Researcher: The target is a HigA family addiction module antitoxin from Alteromonas. Its site combines an extended N-terminal loop with a helical surface of hydrophobic and positively charged side chains.

The target sequence is: MTMTRNKQLPVKHPGHVFRERVLNRKGMTISEAAKKLRIYRQYLKNFTEGKAPITVSLASNIALFTGISVEFWVRLQSTYDVYMNSRYHA

The starting minibinder, 64 residues long, is: MTPKELFVFAMEQEGLIVDDPENDPELQKALKIVEKDAKENGYSDEQIKKAYEEALAEFRRIIQ

Predicted structure:
């Protein structure tokens, strides 16, 4: 496991990364993004707030929308899951 | 973690998926933290530069 060993480097939920680096930088609202992704707005909102994990289906839709690979989004979720699990064992 | 591994981590977490990463303050801060950590652990400037270049290449492969 090669997860972060420097506490100054954050471990972000993939939904936060999507909102910060995709939606906010494009000036796109949750409602607009949900329409483009063809998903329910509340589902996307939960994802962007870190309340719902990425799924393969969501990762695929986001990858098509952004041009950024499914691997990137899945790696973010995997890293987040490992981090959250390590907190329970610390 | 090796300096390369920390650079890849920072690139992923700060979402180096934007058009102008050199002007992204959160990304640049994270990259400087990695550089500082590597210097404190005895890596030379050349080793750090190589680790950064290798990490960038790896990250570009990941996001394809």
């Amino acid at each position: 496991m090669t997860m972060t060993r420097n506490k100054q480097l954050p471990v972000k939920h993939p939904g936060h990364v999507f909102r910060e680096r995709v939606l906010n930088r494009k000036g796109m609202t949750i409602s607009e993004a949900a329409k483009k992704l063809r998903i329910y707005r509340q589902y996307l909102k939960n994802f962007t707030e870190g309340k719902a994990p990425i799924t393969v289906s969501l990762a695929s839709n986001i990858a098509l929308f952004t041009g950024i690979s499914v691997e990137f989004w899945v790696r973010l979720q995997s890293t987040y899951d490992v981090y959250m699990n390590s907190r329970y064992h610390a | 973690m090796t300096p390369k591994e920390l650079f890849v981590f920072a690139m992923e977490q700060e979402g180096l998926i934007v058009d102008d990463p050199e002007n992204d303050p959160e990304l640049q801060k994270a990259l400087k933290i990695v550089e500082k950590d590597a210097k404190e652990n005895g890596y030379s400037d050349e080793q750090i530069k190589k680790a950064y270049e290798e990490a960038l290449a790896e990250f570009r492969r990941i996001i394809q």

Modeller: Every structure here is computed, and every gain, loss or tie is an estimate rather than a measurement. Each candidate mutates the parent, meaning the best binder so far.

Researcher: True or false: relative to the starting design, I63N would favor binding.

Modeller: False; it is predicted to disfavor binding. Binder Ile63, in helix 3, rests against target Ile68 and Phe72 and shares a backbone hydrogen bond with target Ser69. Polar asparagine probably suits that greasy patch poorly, though this candidate cannot be placed reliably. Isoleucine stays.

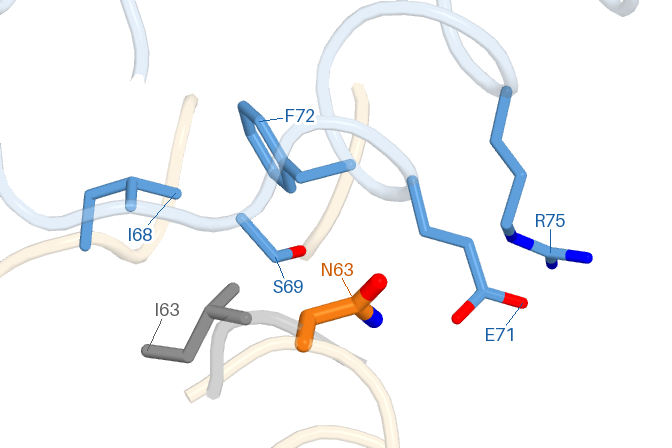
I63N near target Ile68, Ser69 and Phe72, with the old side chain gray, the new one orange and target residues blue. Only one of the repeated predictions is pictured each time, with dashes for its possible hydrogen bonds; only those that persist from model to model count as bonds in the text.

Researcher: How would you characterise the impact of E12Q on the bound state?

Modeller: The modelled bound state is greatly stabilised, and this becomes the parent. In helix 1, binder Gln12 keeps glutamate's packing against target Phe72 but gives up its salt bridge to target Arg75. The binder's N-terminal end also gains contacts with target Met3. A neutral amide may be easier than a charge to bury beside an aromatic ring.

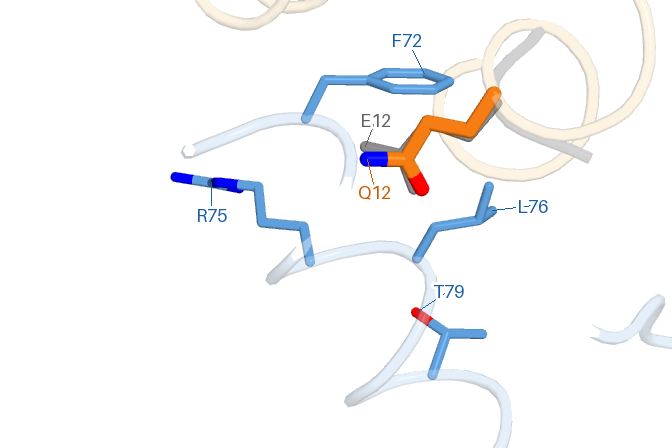
E12Q beside target Phe72, Arg75, Leu76 and Thr79.

Researcher: How does binding shift, if at all, with L6F?

Modeller: Predicted binding shifts sharply downward. Binder Leu6, in helix 1, lies against target Met3 and Arg5, whereas phenylalanine meets target Met3 and Asn6. Binder Phe9 also loses target Arg5, and binder Gln12 loses target Phe72, suggesting that the ring displaces the helix. Leucine stays.

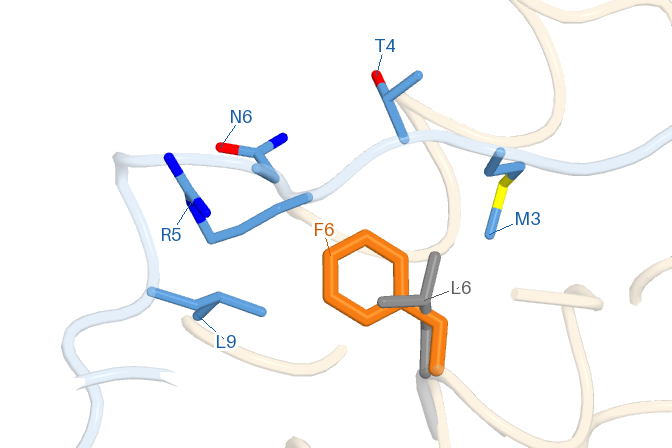
L6F beside target Met3, Arg5 and Asn6.

Researcher: True or false: Q12A with A30M would improve on the parent.

Modeller: False; binding is expected to be far weaker, so neither is kept. Alanine removes most of the binder side chain that meets target Phe72, while methionine enlarges a helix 2 position that only grazes target Leu9. No dependable arrangement emerges, and either mutation could be responsible.

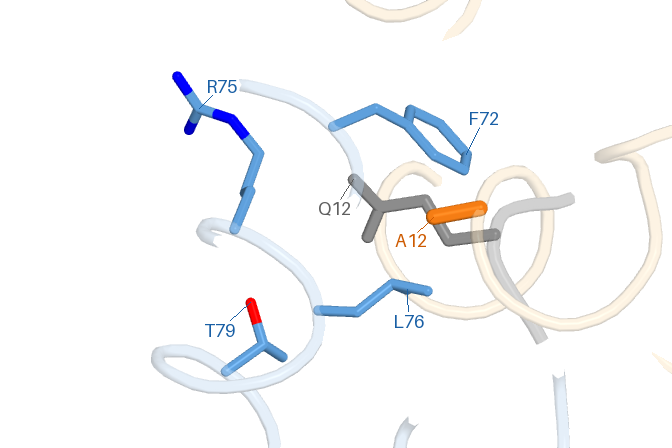
Q12A beside target Phe72, Leu76 and Thr79.

Researcher: What do M1N and I17Y together do to the bound state?

Modeller: They stabilise it in the prediction, and both carry forward. Binder position 1 keeps its backbone hydrogen bond to target Met3. Binder Ile17, in a loop, touches target Val22 and Ile68; tyrosine adds target Arg21 and Arg25, plus a hydrogen bond to the backbone of target Thr66. Its ring and hydroxyl plausibly outweigh the salt bridges that binder Asp24 loses to those arginines, but neither mutation is tested alone.

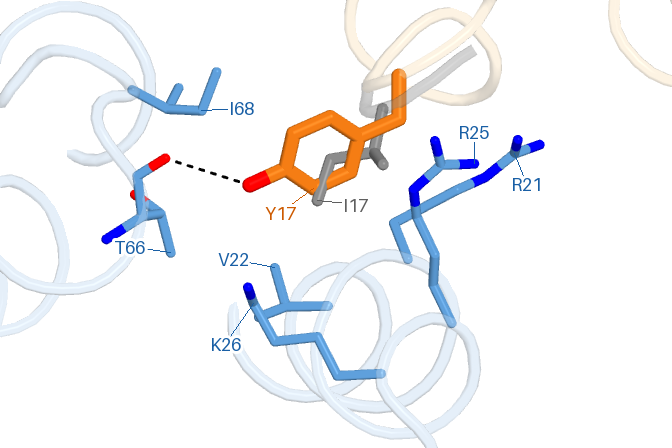
I17Y among target Arg21, Val22, Arg25, Thr66 and Ile68.

Researcher: Does binding shift with I33M and E58R?

Modeller: It falls steeply in the model, so the parent stands. In helix 3, binder Glu58 forms a salt bridge with target Arg75, and arginine puts two positive charges together instead. In helix 2, binder Met33 keeps target Leu9 but trades target Asn6 for Gln8. Repulsion is a likely contributor, although the pair cannot be separated.

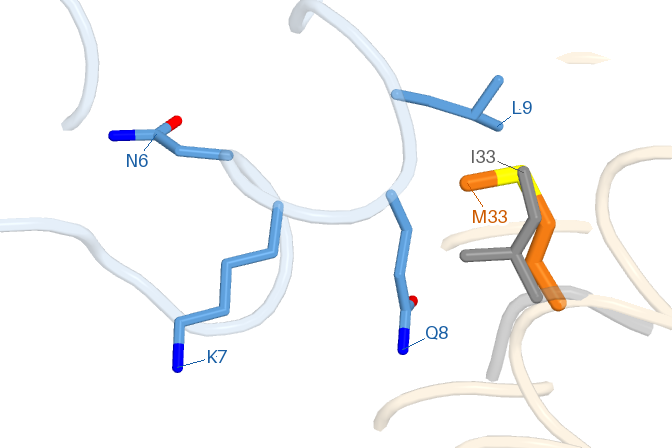
I33M beside target Asn6, Gln8 and Leu9.

Researcher: True or false: P3K with R61N would favor binding.

Modeller: False; the pair strongly disfavors predicted binding and is dropped. Binder Pro3, in helix 1, sits against target Met3. Binder Arg61, in helix 3, pairs with target Glu71, though it also lies near positive target Arg75. Losing the packing or the salt bridge might matter, but the new complex is too uncertain to tell.

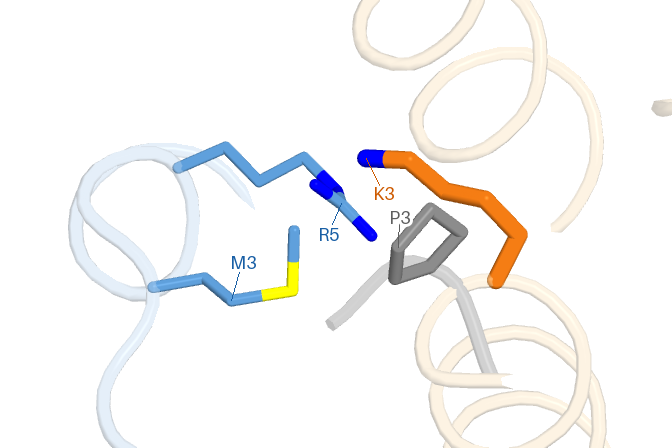
P3K beside target Met3 and Arg5.

Researcher: How do L6E and I33Y affect the bound state?

Modeller: Its computed stability is essentially unaltered, and the parent stays. Binder Glu6 preserves packing with target Met3 and Arg5 and adds a salt bridge to the latter. Binder Tyr33 keeps target Asn6 and Leu9 and adds Gln8. The cost of taking polar groups out of water may cancel the extra contacts.

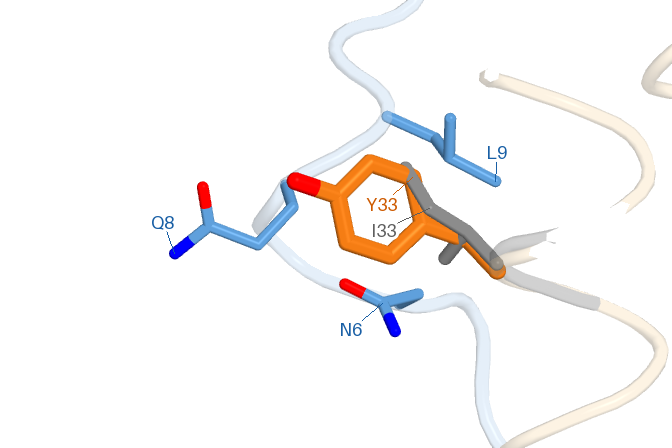
I33Y beside target Asn6, Gln8 and Leu9.

Researcher: Which way, if either, does V34F move binding?

Modeller: Downward, by the prediction. Binder Val34, in helix 2, only brushes target Met3 and Leu9. Phenylalanine settles against target Arg5 and Leu9, but binder Asn1 and Pro3 lose target Met3, and binder Ile33 loses target Asn6. The added bulk seems to disturb the target's loop, and valine stays.

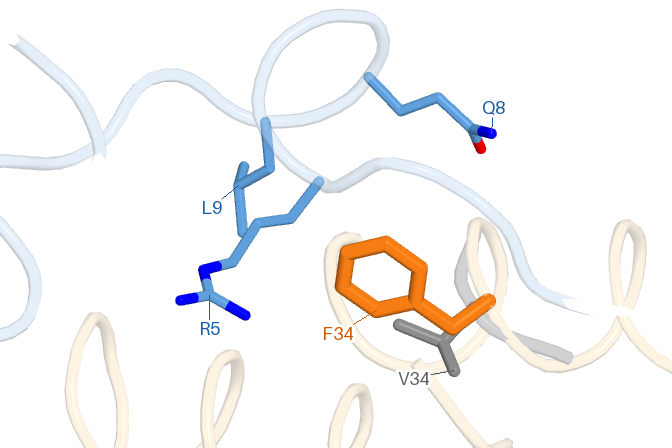
V34F beside target Arg5, Gln8 and Leu9.

Researcher: True or false: A38T with F59W would favor binding over the parent.

Modeller: False; modelled binding weakens, and neither is kept. Binder position 38, in helix 2, still meets target Met3, and binder position 59, in helix 3, still meets target Phe72. However, binder Gln12 loses its contact with that ring. The larger tryptophan may crowd it out, though threonine could also contribute to the decline.

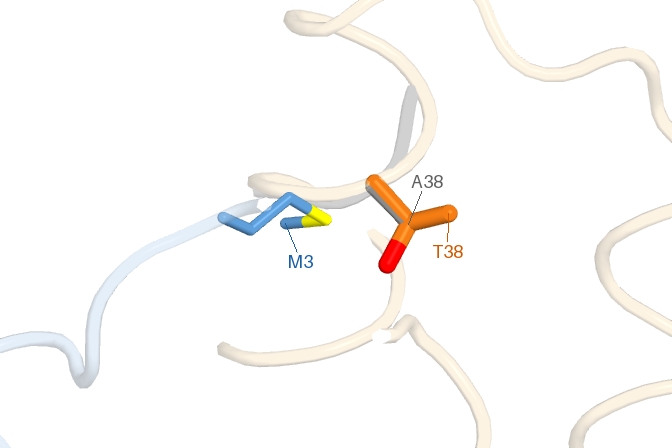
A38T beside target Met3.

Researcher: What is the impact of D37M and I62Y on the bound state?

Modeller: It is predicted to be greatly destabilised, so both are discarded. In helix 2, binder Asp37 hydrogen-bonds to target Asn6, and methionine offers only packing there. In helix 3, binder Tyr62 gains a hydrogen bond to target Arg75 but loses isoleucine's contact with target Glu71, while binder Ile63 loses target Ile68. New contacts apparently fail to compensate for the altered fit.

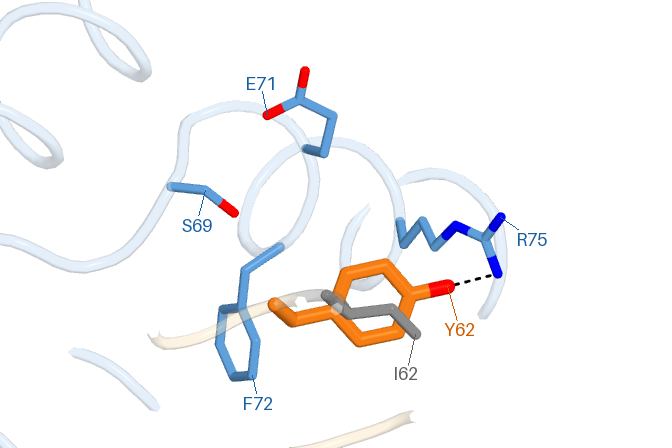
I62Y beside target Ser69, Glu71, Phe72 and Arg75.

Researcher: How does binding respond to N1E with R61L?

Modeller: Computed binding shifts downward, leaving the parent in place. Binder Glu1 retains the backbone hydrogen bond to target Met3. Binder Leu61 makes no lasting contact, so the salt bridge to target Glu71 disappears. That bridge may be worth more than relief from repulsion by target Arg75, although the effect of N1E alone is unknown.

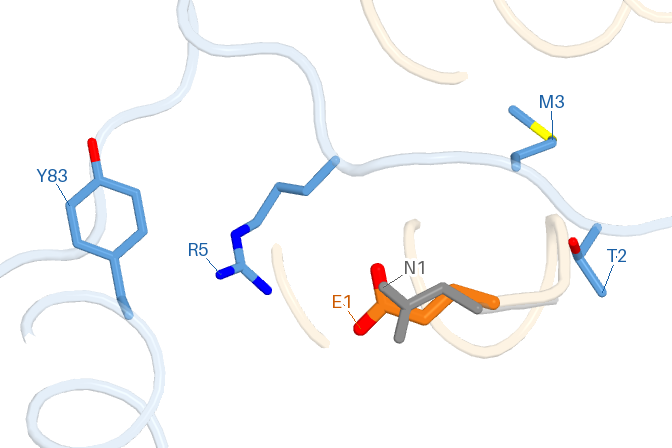
N1E near target Thr2, Met3 and Arg5.

Researcher: True or false: Y17Q with I62D would favor binding.

Modeller: False; expected binding is much weaker, and neither carries forward. Binder Gln17 has only a backbone hydrogen bond to target Arg25 in place of tyrosine's broad packing. Binder Asp62 holds none of isoleucine's contacts with target Ser69, Glu71, Phe72 and Arg75. Stripping packing from two places at once probably explains the loss.

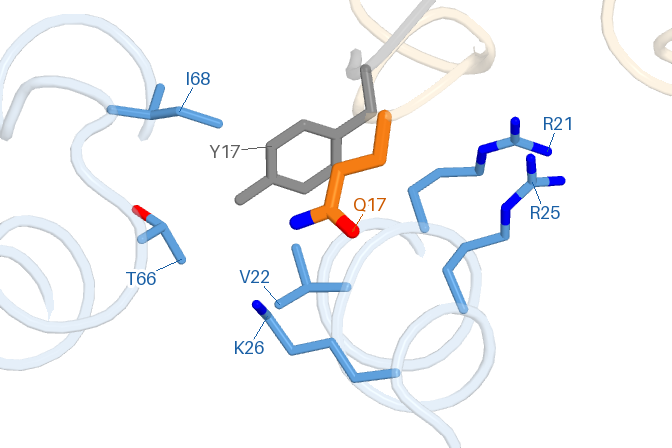
Y17Q among target Arg21, Val22, Arg25 and Ile68.

Researcher: How would you characterise the bound state with L6I and E14K?

Modeller: It is destabilised in the model, so the parent stays. Binder Ile6 touches the same target residues as leucine. Binder Glu14, in helix 1, forms salt bridges with target Lys12 and Arg21; lysine loses both and brings a like charge near target Lys12. Charge reversal is the more evident explanation, though it is not isolated.

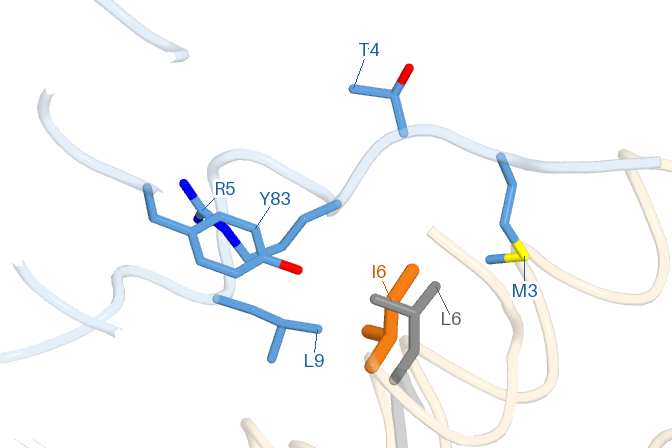
L6I beside target Met3, Arg5 and Leu9.

Researcher: How does binding shift, if at all, with I33V?

Modeller: Predicted binding stays about level, and isoleucine is retained. Binder Val33 still reaches target Asn6 and Leu9, so the extra carbon of isoleucine appears to matter little.

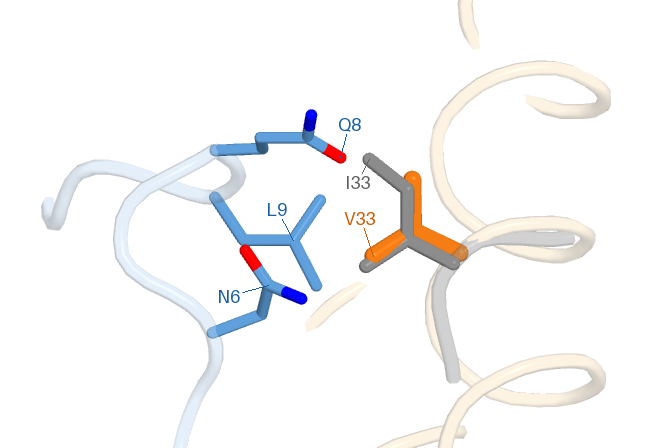
I33V beside target Asn6, Gln8 and Leu9.

Researcher: True or false: V8Y with M11F would favor binding.

Modeller: True, according to the prediction, and this becomes the parent. Neither helix 1 position has a persistent target contact beforehand; afterwards, binder Tyr8 just skims target Arg75 and binder Phe11 still has none. Elsewhere, binder Gln12 gains packing with target Leu76 and a hydrogen bond to target Thr79, and binder Asp24 regains its bridge to target Arg21. The benefit may be indirect, since the mutated residues' own contacts do not explain it.

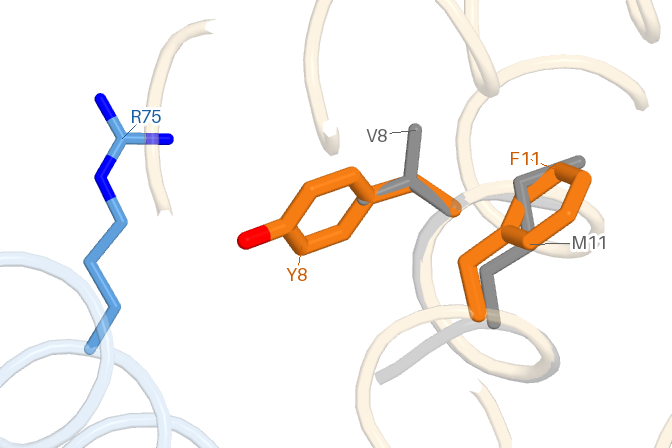
V8Y and M11F, shown with target Arg75.

Researcher: What does Q12Y do to the bound state?

Modeller: The modelled bound state is strongly destabilised, so glutamine stays. Binder Tyr12 lies against target Phe72, Arg75 and Leu76 but lacks the hydrogen bond to target Thr79. Binder Glu58 and Ile62 lose their contacts with target Arg75, and binder Ile63 loses its backbone bond to target Ser69. The large ring seems to unsettle helix 3.

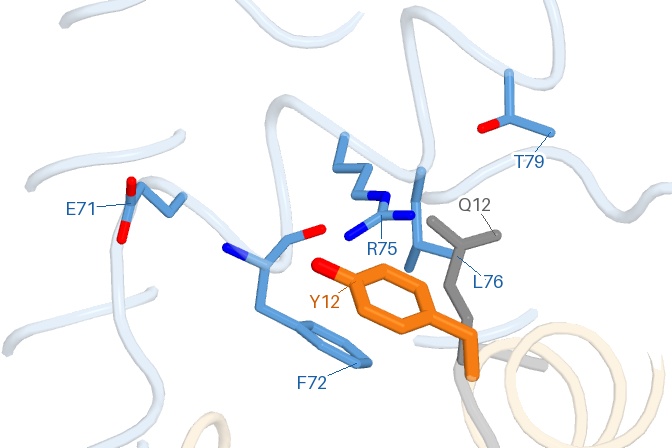
Q12Y beside target Phe72, Arg75, Leu76 and Thr79.

Researcher: Which design is best overall?

Modeller: The one carrying M1N, V8Y, M11F, E12Q and I17Y. It is predicted to bind far better than the start, with a confidently modelled interface.

Its sequence is: NTPKELFYFAFQQEGLYVDDPENDPELQKALKIVEKDAKENGYSDEQIKKAYEEALAEFRRIIQ

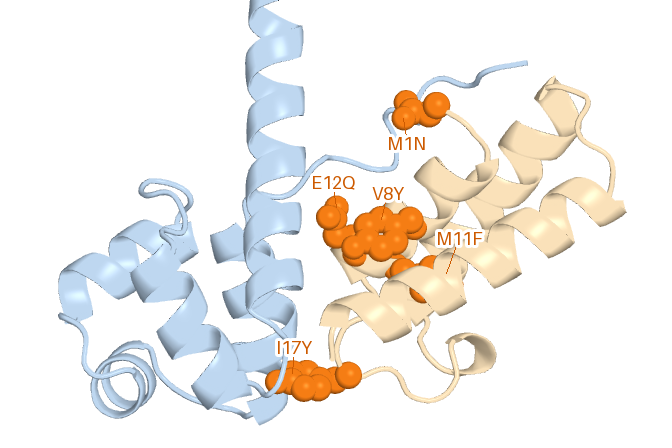
The whole final complex, with the target pale blue, the binder pale orange and side chains that differ from the start as orange spheres.

Researcher: What does this target want from a binder?

Modeller: The predictions favor a hydrophobic centre, with binder Leu16, Phe59, Ile62 and Ile63 gathered around target Phe72. Beside it, binder position 12 does best with glutamine, neutral and able to hydrogen-bond, the clearest single-mutation gain. Paired mutations suggest tyrosine at binder position 17, acidic residues at binder positions 14 and 58 facing target Lys12, Arg21 and Arg75, and arginine at binder position 61.

Along the target's N-terminal loop, the favored design uses binder Pro3, Leu6, Phe9 and Ile33 for packing and Asp37 for a hydrogen bond, with some latitude at position 33. The predictions argue against bulky rings at binder positions 6, 12 and 34 and a small polar residue at 63. With less certainty, they also disfavor aspartate at binder position 62 and positive charges at 14 and 58. An added contact is no assurance of better predicted binding, especially when it displaces existing ones.